Mutating a minibinder against a DUF3310 domain-containing protein

The target is a DUF3310 domain-containing protein from an unclassified Lactobacillus.

Target sequence: MEVYDDVNNPRHYTEYYPLQPIDVIENTQMSYNLGQIFKYLVRAPYKNNELEDLKKAKYYVKLLKSEEIKNFLNFPFSKKYIYEFFEKALDKNALSPFIFFNAFDESFANKDDQSFVKLLKEQIESRIEYLS

Starting binder sequence: DEDDEGLSPEEKKEKKRLKRVAAARKKVLRRIIRVLYGINTDEEDPEERAKAKRRHAFFNRLFNLATKPDATEEELNELWEEVR

Structure prediction before any mutation:
Amino acid sequence: MEVYDDVNNPRHYTEYYPLQPIDVIENTQMSYNLGQIFKYLVRAPYKNNELEDLKKAKYYVKLLKSEEIKNFLNFPFSKKYIYEFFEKALDKNALSPFIFFNAFDESFANKDDQSFVKLLKEQIESRIEYLS
Amino acid sequence: DEDDEGLSPEEKKEKKRLKRVAAARKKVLRRIIRVLYGINTDEEDPEERAKAKRRHAFFNRLFNLATKPDATEEELNELWEEVR
């Protein structure tokens, strides 16, 4: 069983906390490099910057090390903040941010840092090719 | 709306279509993310863990369909019926 228990908290905490990217980064043990990837991916859909931001995110993925990713994936609250952020994301036609969600969701159950990096690389490059 | 001023009929039609797609995608993705969050893939019982992982994989596939750039409103509504 893994649903929220709202007995002592009558609302889901996602409804109490309007999540900004910086709040997610600071509360999930993201390294600098990982935080940059997150920020660029959630920012990328904005006009005039998407391709550039995707290329910046791609650069930082190359800098990720296993320890940084494992710290993030192993931190107990990472799932909470990532799922809350993307559940509350209001612009569902802005698809580049969901690259981060998918990489996280696919990798989190097994704490699989290699899958996390692979999915980020593949999906960022695929999006870059689609936009090019 | 007032933002429609100066738009051609074609631009107005496309803006409305994108709004409907966004609305359909929003509710589907929100629901899928909530389901994925609730799945415990760390179950002690190996059989329950395997069931949870299969269920997770199923909803992850639905997530991938819902995030396709060319998903139509109809396709998203069909996904909504799957996940509601």
């Amino acid at each position: 069983m893994e649903v929220y228990d709202d007995v002592n908290n009558p609302r889901h905490y996602t409804e109490y906390y309007p999540l900004q990217p910086i709040d997610v980064i600071e509360n999930t043990q993201m390294s600098y490099n990982l935080g940059q990837i997150f920020k660029y991916l959630v920012r990328a859909p904005y006009k005039n910057n998407e391709l550039e931001d995707l290329k910046k995110a791609k650069y930082y993925v190359k800098l990720l090390k296993s320890e940084e990713i494992k710290n993030f994936l192993n931190f107990p609250f990472s799932k909470k903040y990532i799922y809350e952020f993307f559940e509350k994301a209001l612009d569902k036609n802005a698809l580049s941010p969901f690259i981060f969600f998918n990489a996280f969701d696919e990798s989190f159950a097994n704490k699989d840092d290699q899958s996390f990096v692979k999915l980020l690389k593949e999906q960022i490059e695929s999006r870059i090719e689609y936009l090019s | 709306d007032e933002d429609d001023e100066g738009l051609s009929p074609e631009e107005k039609k496309e803006k409305k279509r994108l709004k409907r797609v966004a609305a359909a995608r929003k509710k589907v993705l929100r629901r899928i993310i909530r389901v994925l969050y609730g799945i415990n893939t760390d179950e002690e019982d190996p059989e329950e863990r395997a069931k949870a992982k299969r269920r997770h994989a199923f909803f992850n596939r639905l997530f991938n369909l819902a995030t396709k750039p060319d998903a139509t409103e109809e396709e998203l509504n069909e996904l909504w019926e799957e996940v509601r």

All structures and binding effects described here are predicted by computation rather than measured in a laboratory.

What happens with alanine in place of Leu29, in the binder's first helix?

Prediction: The mutation is strongly disfavored by the calculation. Leu29 rests against the target's Lys92 and Phe98, and with alanine the complex cannot be modelled reliably. A methyl group probably leaves this hydrophobic space unfilled. The starting design remains the current lead.

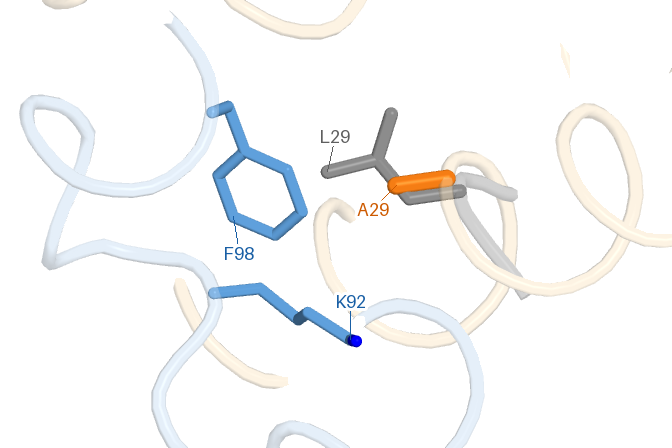
Alanine in place of Leu29, overlaid on the earlier pose near Lys92 and Phe98, with the old side chain gray, the new one orange and target residues blue. Here and below, any dashes link polar atoms that lie close in one sampled model; a bond that most other predictions lack is treated as absent in the text.

What about lysine in place of Arg25, one turn earlier?

Prediction: This is predicted to be highly deleterious. Arg25 hydrogen-bonds to the target's Asn93 and lies against Lys92 and Leu95, whereas the mutant finds no dependable binding position. Lysine keeps the charge, so arginine's reach and flat, hydrogen-bonding guanidinium group probably matter.

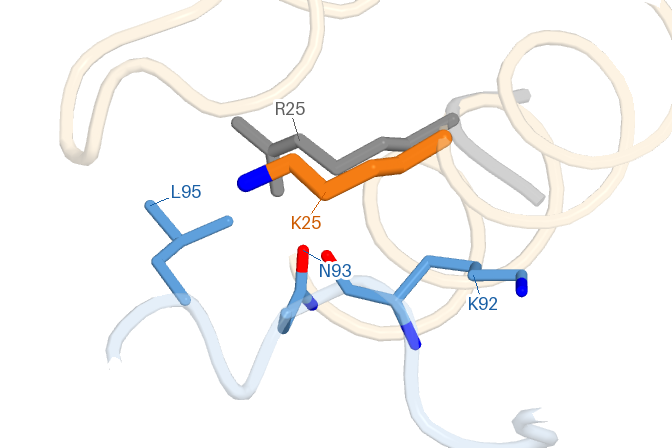
Lysine in place of Arg25, overlaid on the earlier pose beside the target's Lys92, Asn93 and Leu95.

How does asparagine fare in place of Thr67, in the binder's second helix?

Prediction: The calculation strongly disfavors it. Thr67 only grazes the target's Leu95 and Phe98, yet the mutant's placement becomes uncertain. A polar amide may suit these nonpolar neighbors less well than threonine's methyl group.

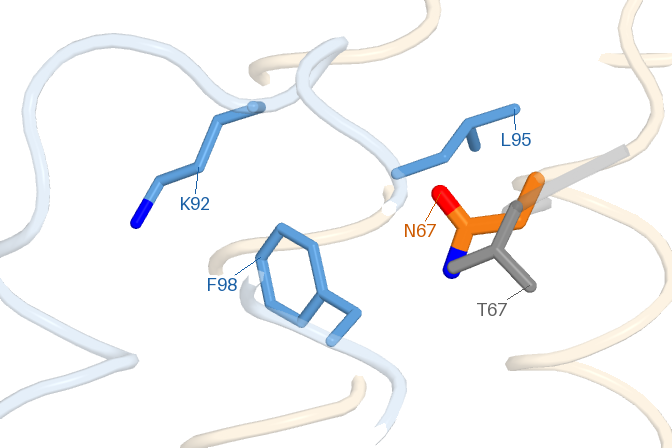
Asparagine in place of Thr67, with the target's Lys92, Leu95 and Phe98.

What is the effect of arginine in place of Lys68, in the adjoining loop?

Prediction: It is predicted to be beneficial, and this mutant becomes the current lead. Both side chains merely brush the target's Leu95. Elsewhere, the binder's Arg25 gains packing against the target's Asn93, but nothing at position 68 itself explains the improvement.

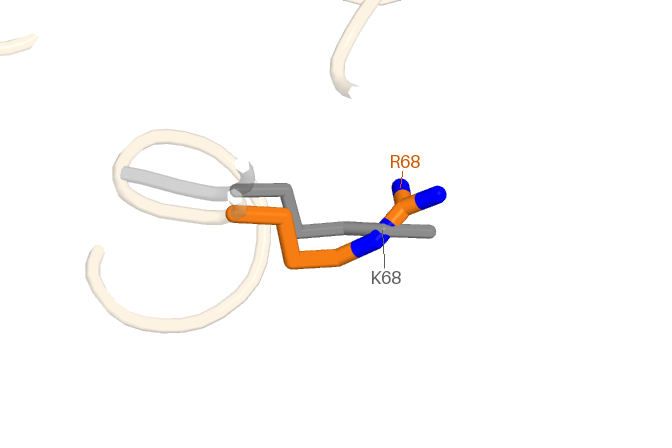
Arginine in place of Lys68, with no target residue close enough to show.

Does alanine in place of Val21, in the first helix, change the picture?

Prediction: It is strongly disfavored. Val21 makes only glancing contact with the target's Asn93, but the alanine mutant yields no trustworthy complex. Bulk here may support this edge of the interface more than that light contact suggests.

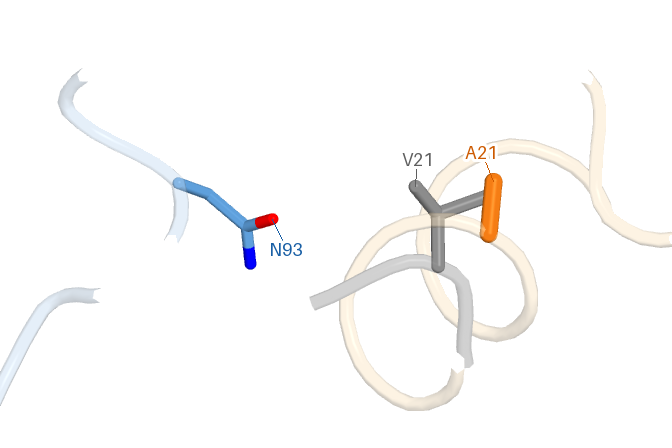
Alanine in place of Val21, beside the target's Asn93.

And isoleucine in place of Val21?

Prediction: The calculation favors this mutant, which becomes the current lead and retains Arg68. Isoleucine touches the target's Asn93 as lightly as valine does, so the contacts do not account for the gain. Together with the alanine result, it suggests a preference for a larger, branched nonpolar side chain.

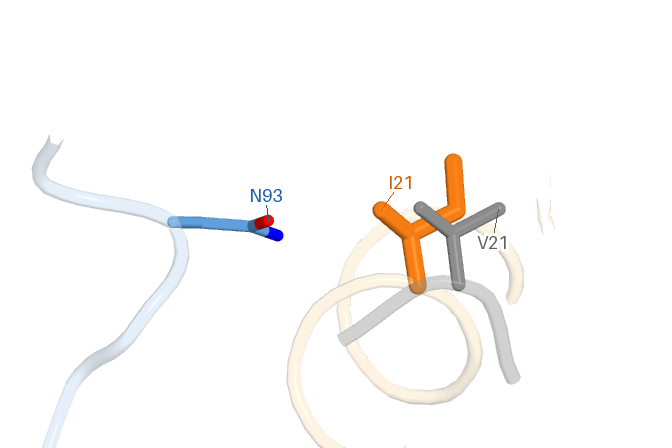
Isoleucine in place of Val21, beside the target's Asn93.

What follows from valine in place of Arg25?

Prediction: The effect is predicted to be severely deleterious. In the current lead, Arg25 hydrogen-bonds to the target's Asn93 and leans on Leu95. Valine is short and has no side-chain hydrogen-bond donor, which may be why the binder no longer docks convincingly.

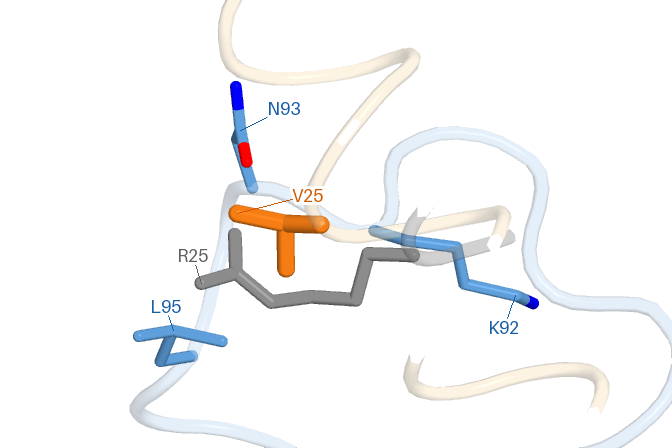
Valine in place of Arg25, overlaid on the earlier pose near the target's Lys92, Asn93 and Leu95.

How does glutamate do in place of Tyr37, at the end of the first helix?

Prediction: It is predicted to be beneficial and joins Ile21 and Arg68 in the current lead. Tyr37 lies against the target's Lys79, Lys80 and Tyr83. Glutamate gives up the packing against the lysines but keeps the Tyr83 contact and the backbone hydrogen bond to Lys79. Its negative charge may suit the nearby lysines, although no salt bridge appears.

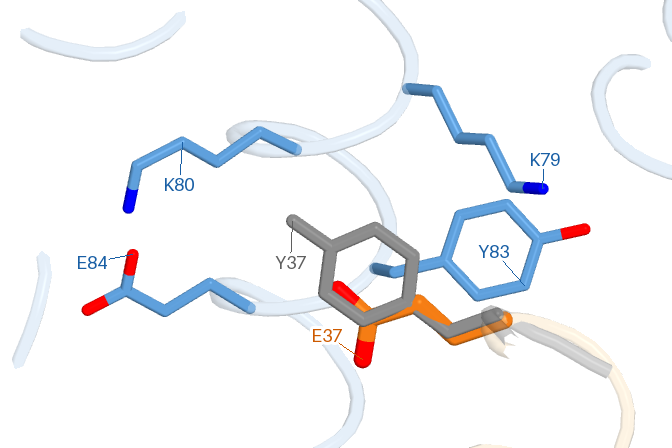
Glutamate in place of Tyr37, with the target's Lys79, Lys80, Tyr83 and Glu84.

What about glutamate in place of the neighboring Gly38?

Prediction: The mutation is predicted to be neutral and is not kept. Neither residue makes lasting contact with the target, so the added charge appears to have no partner there.

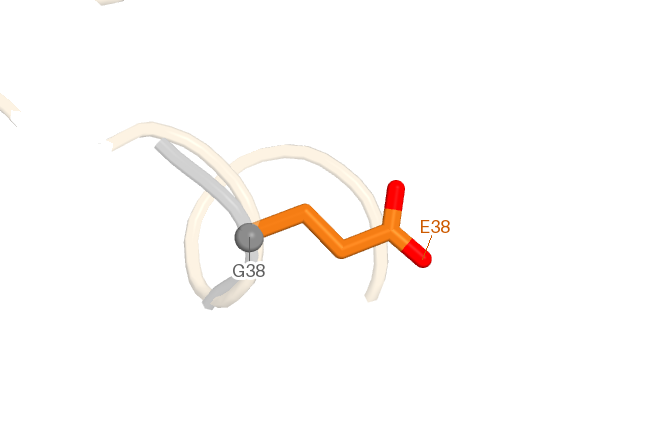
Glutamate in place of Gly38, with no target residue near enough to draw.

What does glutamine do in place of Arg84, the binder's final residue?

Prediction: The calculation is essentially indifferent, and the current lead stands. Neither side chain engages the target steadily, which probably explains why removing the charge matters little.

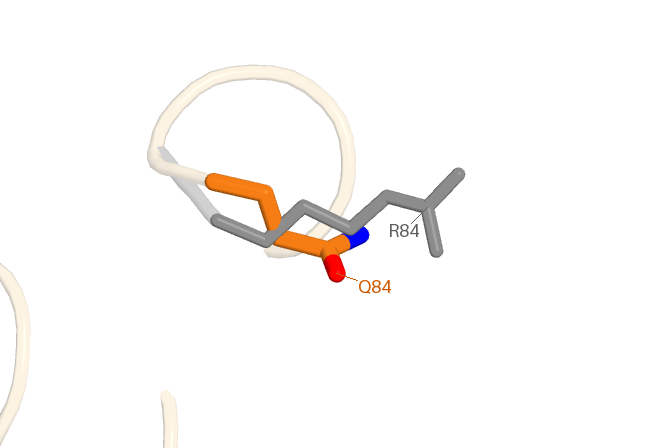
Glutamine in place of Arg84, with no target residue close enough to appear.

What happens with glutamate in place of Lys26, in the first helix?

Prediction: This mutant is disfavored. Glutamate keeps lysine's packing against the target's Lys92 and adds a salt bridge to it. The binder's Ala22, Lys53 and His56 also gain hydrogen bonds. However, its Leu29 loses contact with the target's Phe98, Thr41 loses a hydrogen bond to the target's Ala109 backbone, and His56 stops packing against Ala109. Those losses may outweigh the attractive charge pair.

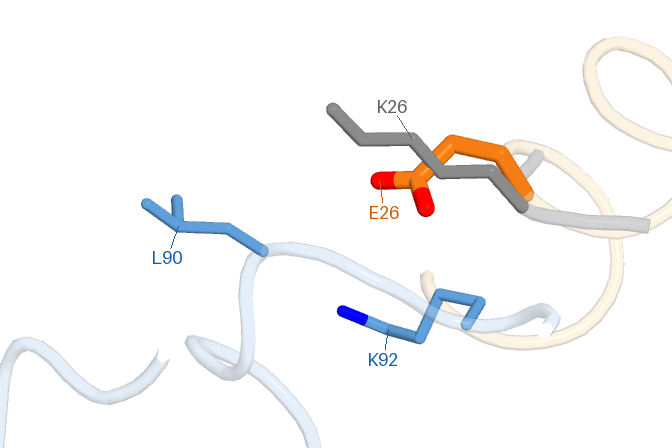
Glutamate in place of Lys26, with the target's Leu90 and Lys92.

How does lysine fare in place of Phe58, in the second helix?

Prediction: It is predicted to be neutral and is not carried forward. Neither residue has a steady partner on the target. Elsewhere, the binder's Leu29 and Asn60 lose packing against the target's Phe98 and Glu106, respectively, and its Arg30 approaches the target's like-charged Lys92. These shifts have little net effect, so losing the Leu29 contact with Phe98 is not always costly.

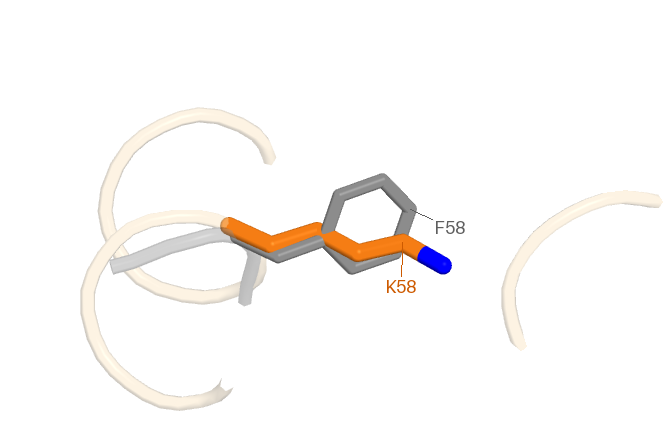
Lysine in place of Phe58, with no target residue within drawing distance.

What about valine in place of Arg25 now that the current lead carries Glu37?

Prediction: Again the calculation strongly disfavors it. Here Arg25 hydrogen-bonds to the target's Asn93 and nestles against both Asn93 and Leu95, while the valine mutant cannot be placed with confidence. Glu37 apparently does not relieve the dependence on arginine.

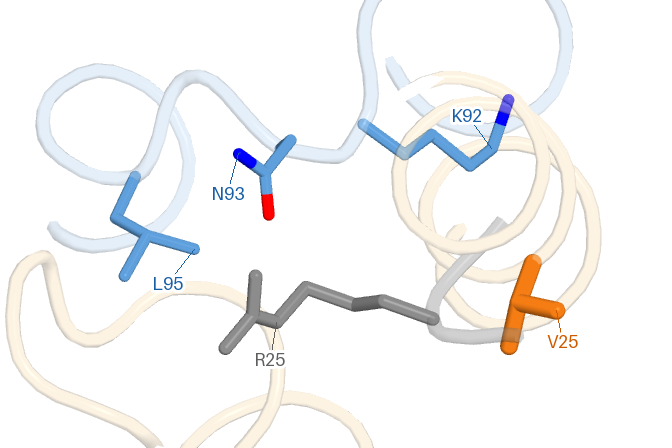
Valine in place of Arg25, overlaid on the earlier pose with the target's Lys92, Asn93 and Leu95.

What is the effect of asparagine in place of Ile33, in the first helix?

Prediction: It is predicted to be highly deleterious. Ile33 sits against the target's Phe86, Glu87 and Phe101, and the mutant has no well-defined binding arrangement. Burying an amide against aromatic rings probably costs hydration while sacrificing hydrophobic packing.

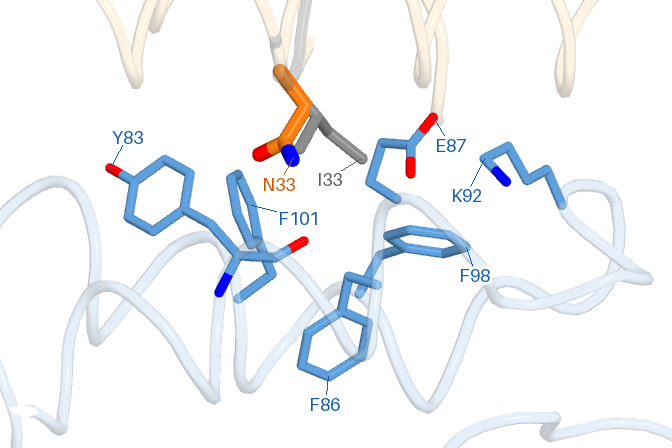
Asparagine in place of Ile33, overlaid on the earlier pose among the target's Tyr83, Phe86, Glu87, Lys92, Phe98 and Phe101.

And tyrosine in place of Leu36, one turn further on?

Prediction: This mutation is strongly disfavored. Leu36 fits against the target's Tyr83, Phe101 and Asp105, but with tyrosine no reliable complex emerges. The longer, rigid ring may be too large for that space.

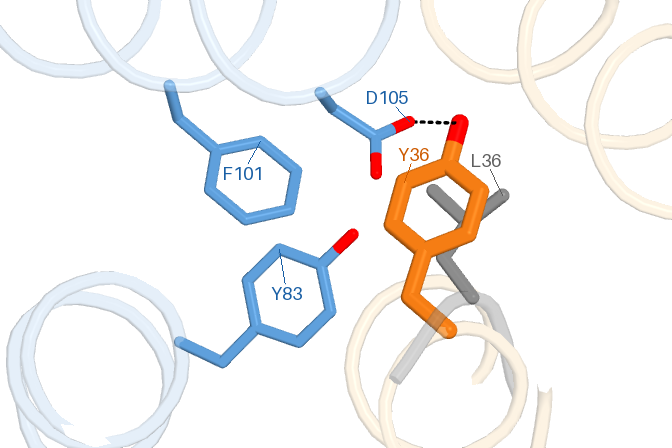
Tyrosine in place of Leu36, with the target's Tyr83, Phe101 and Asp105.

How does leucine do in place of Phe63, in the second helix?

Prediction: It is predicted to be neutral, so Phe63 stays. Leucine keeps contact with the target's Phe101 and Asn102 and trades Phe98 for Asp105. Other contacts shift both ways: for example, the binder's Leu36 loses packing against the target's Phe101 but gains a backbone hydrogen bond to Lys79. A sizeable hydrophobic side chain seems sufficient here, even without a ring.

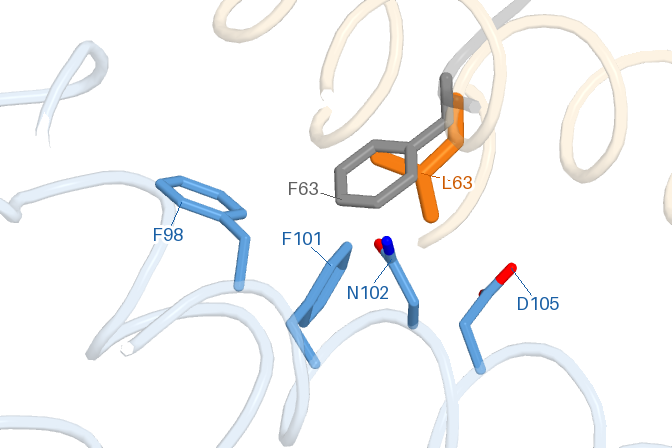
Leucine in place of Phe63, with the target's Phe98, Phe101, Asn102 and Asp105.

What happens with proline in place of Arg30, within the first helix?

Prediction: The calculation strongly disfavors it. Arg30 lies against the target's Glu87, whereas proline meets Lys92 instead. The binder's Ala22, Lys53 and Asn64 gain hydrogen bonds, but its Thr41 and His56 lose their contacts with the target's Ala109. Proline cannot donate a backbone hydrogen bond and probably strains the helix that carries much of the interface.

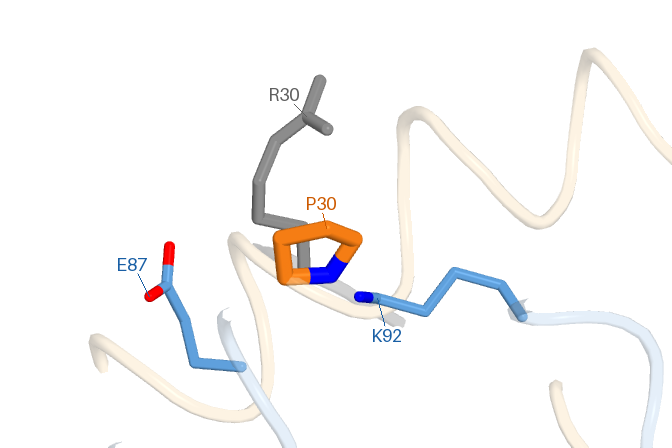
Proline in place of Arg30, with the target's Glu87 and Lys92.

The best design overall has isoleucine in place of Val21, glutamate in place of Tyr37 and arginine in place of Lys68. The calculation favors it strongly over the starting design and models its interface with confidence.

Final binder sequence: DEDDEGLSPEEKKEKKRLKRIAAARKKVLRRIIRVLEGINTDEEDPEERAKAKRRHAFFNRLFNLATRPDATEEELNELWEEVR

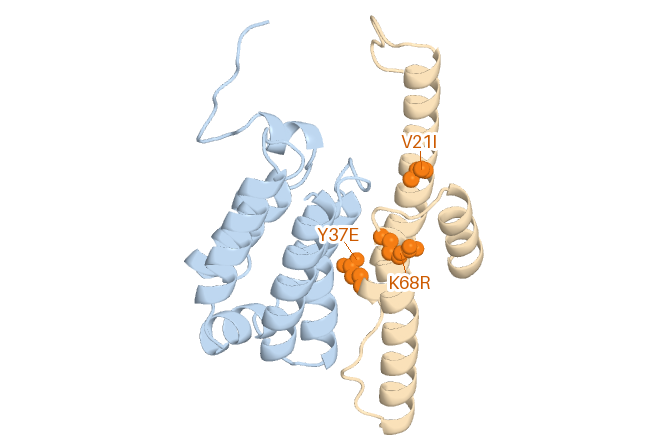
The final complex, with the target pale blue, the binder pale orange and side chains that differ from the start as orange spheres.

For this target, the predictions favor a hydrophobic center, with the binder's Leu29, Ile33 and Leu36 covering the target's Tyr83, Phe86, Phe98 and Phe101, and either phenylalanine or leucine at binder position 63. At one edge they favor Arg25 reaching the target's Asn93 and Leu95, along with isoleucine at 21, threonine at 67 and arginine at 68, although those last residues touch the target only lightly. At the other edge they favor Glu37 near the target's Lys79. The binder's Arg34 pairs with the target's Glu87, and its His56 and Asn60 hydrogen-bond to Asp105, but these positions are untested by mutation.

The predictions argue against alanine at binder position 21 or 29, asparagine at 33 or 67, tyrosine at 36, lysine or valine at 25, and proline at 30. They also disfavor glutamate at 26 despite its salt bridge, while the substitutions tried at 38, 58 and 84, which lack steady target contacts, offer no predicted advantage.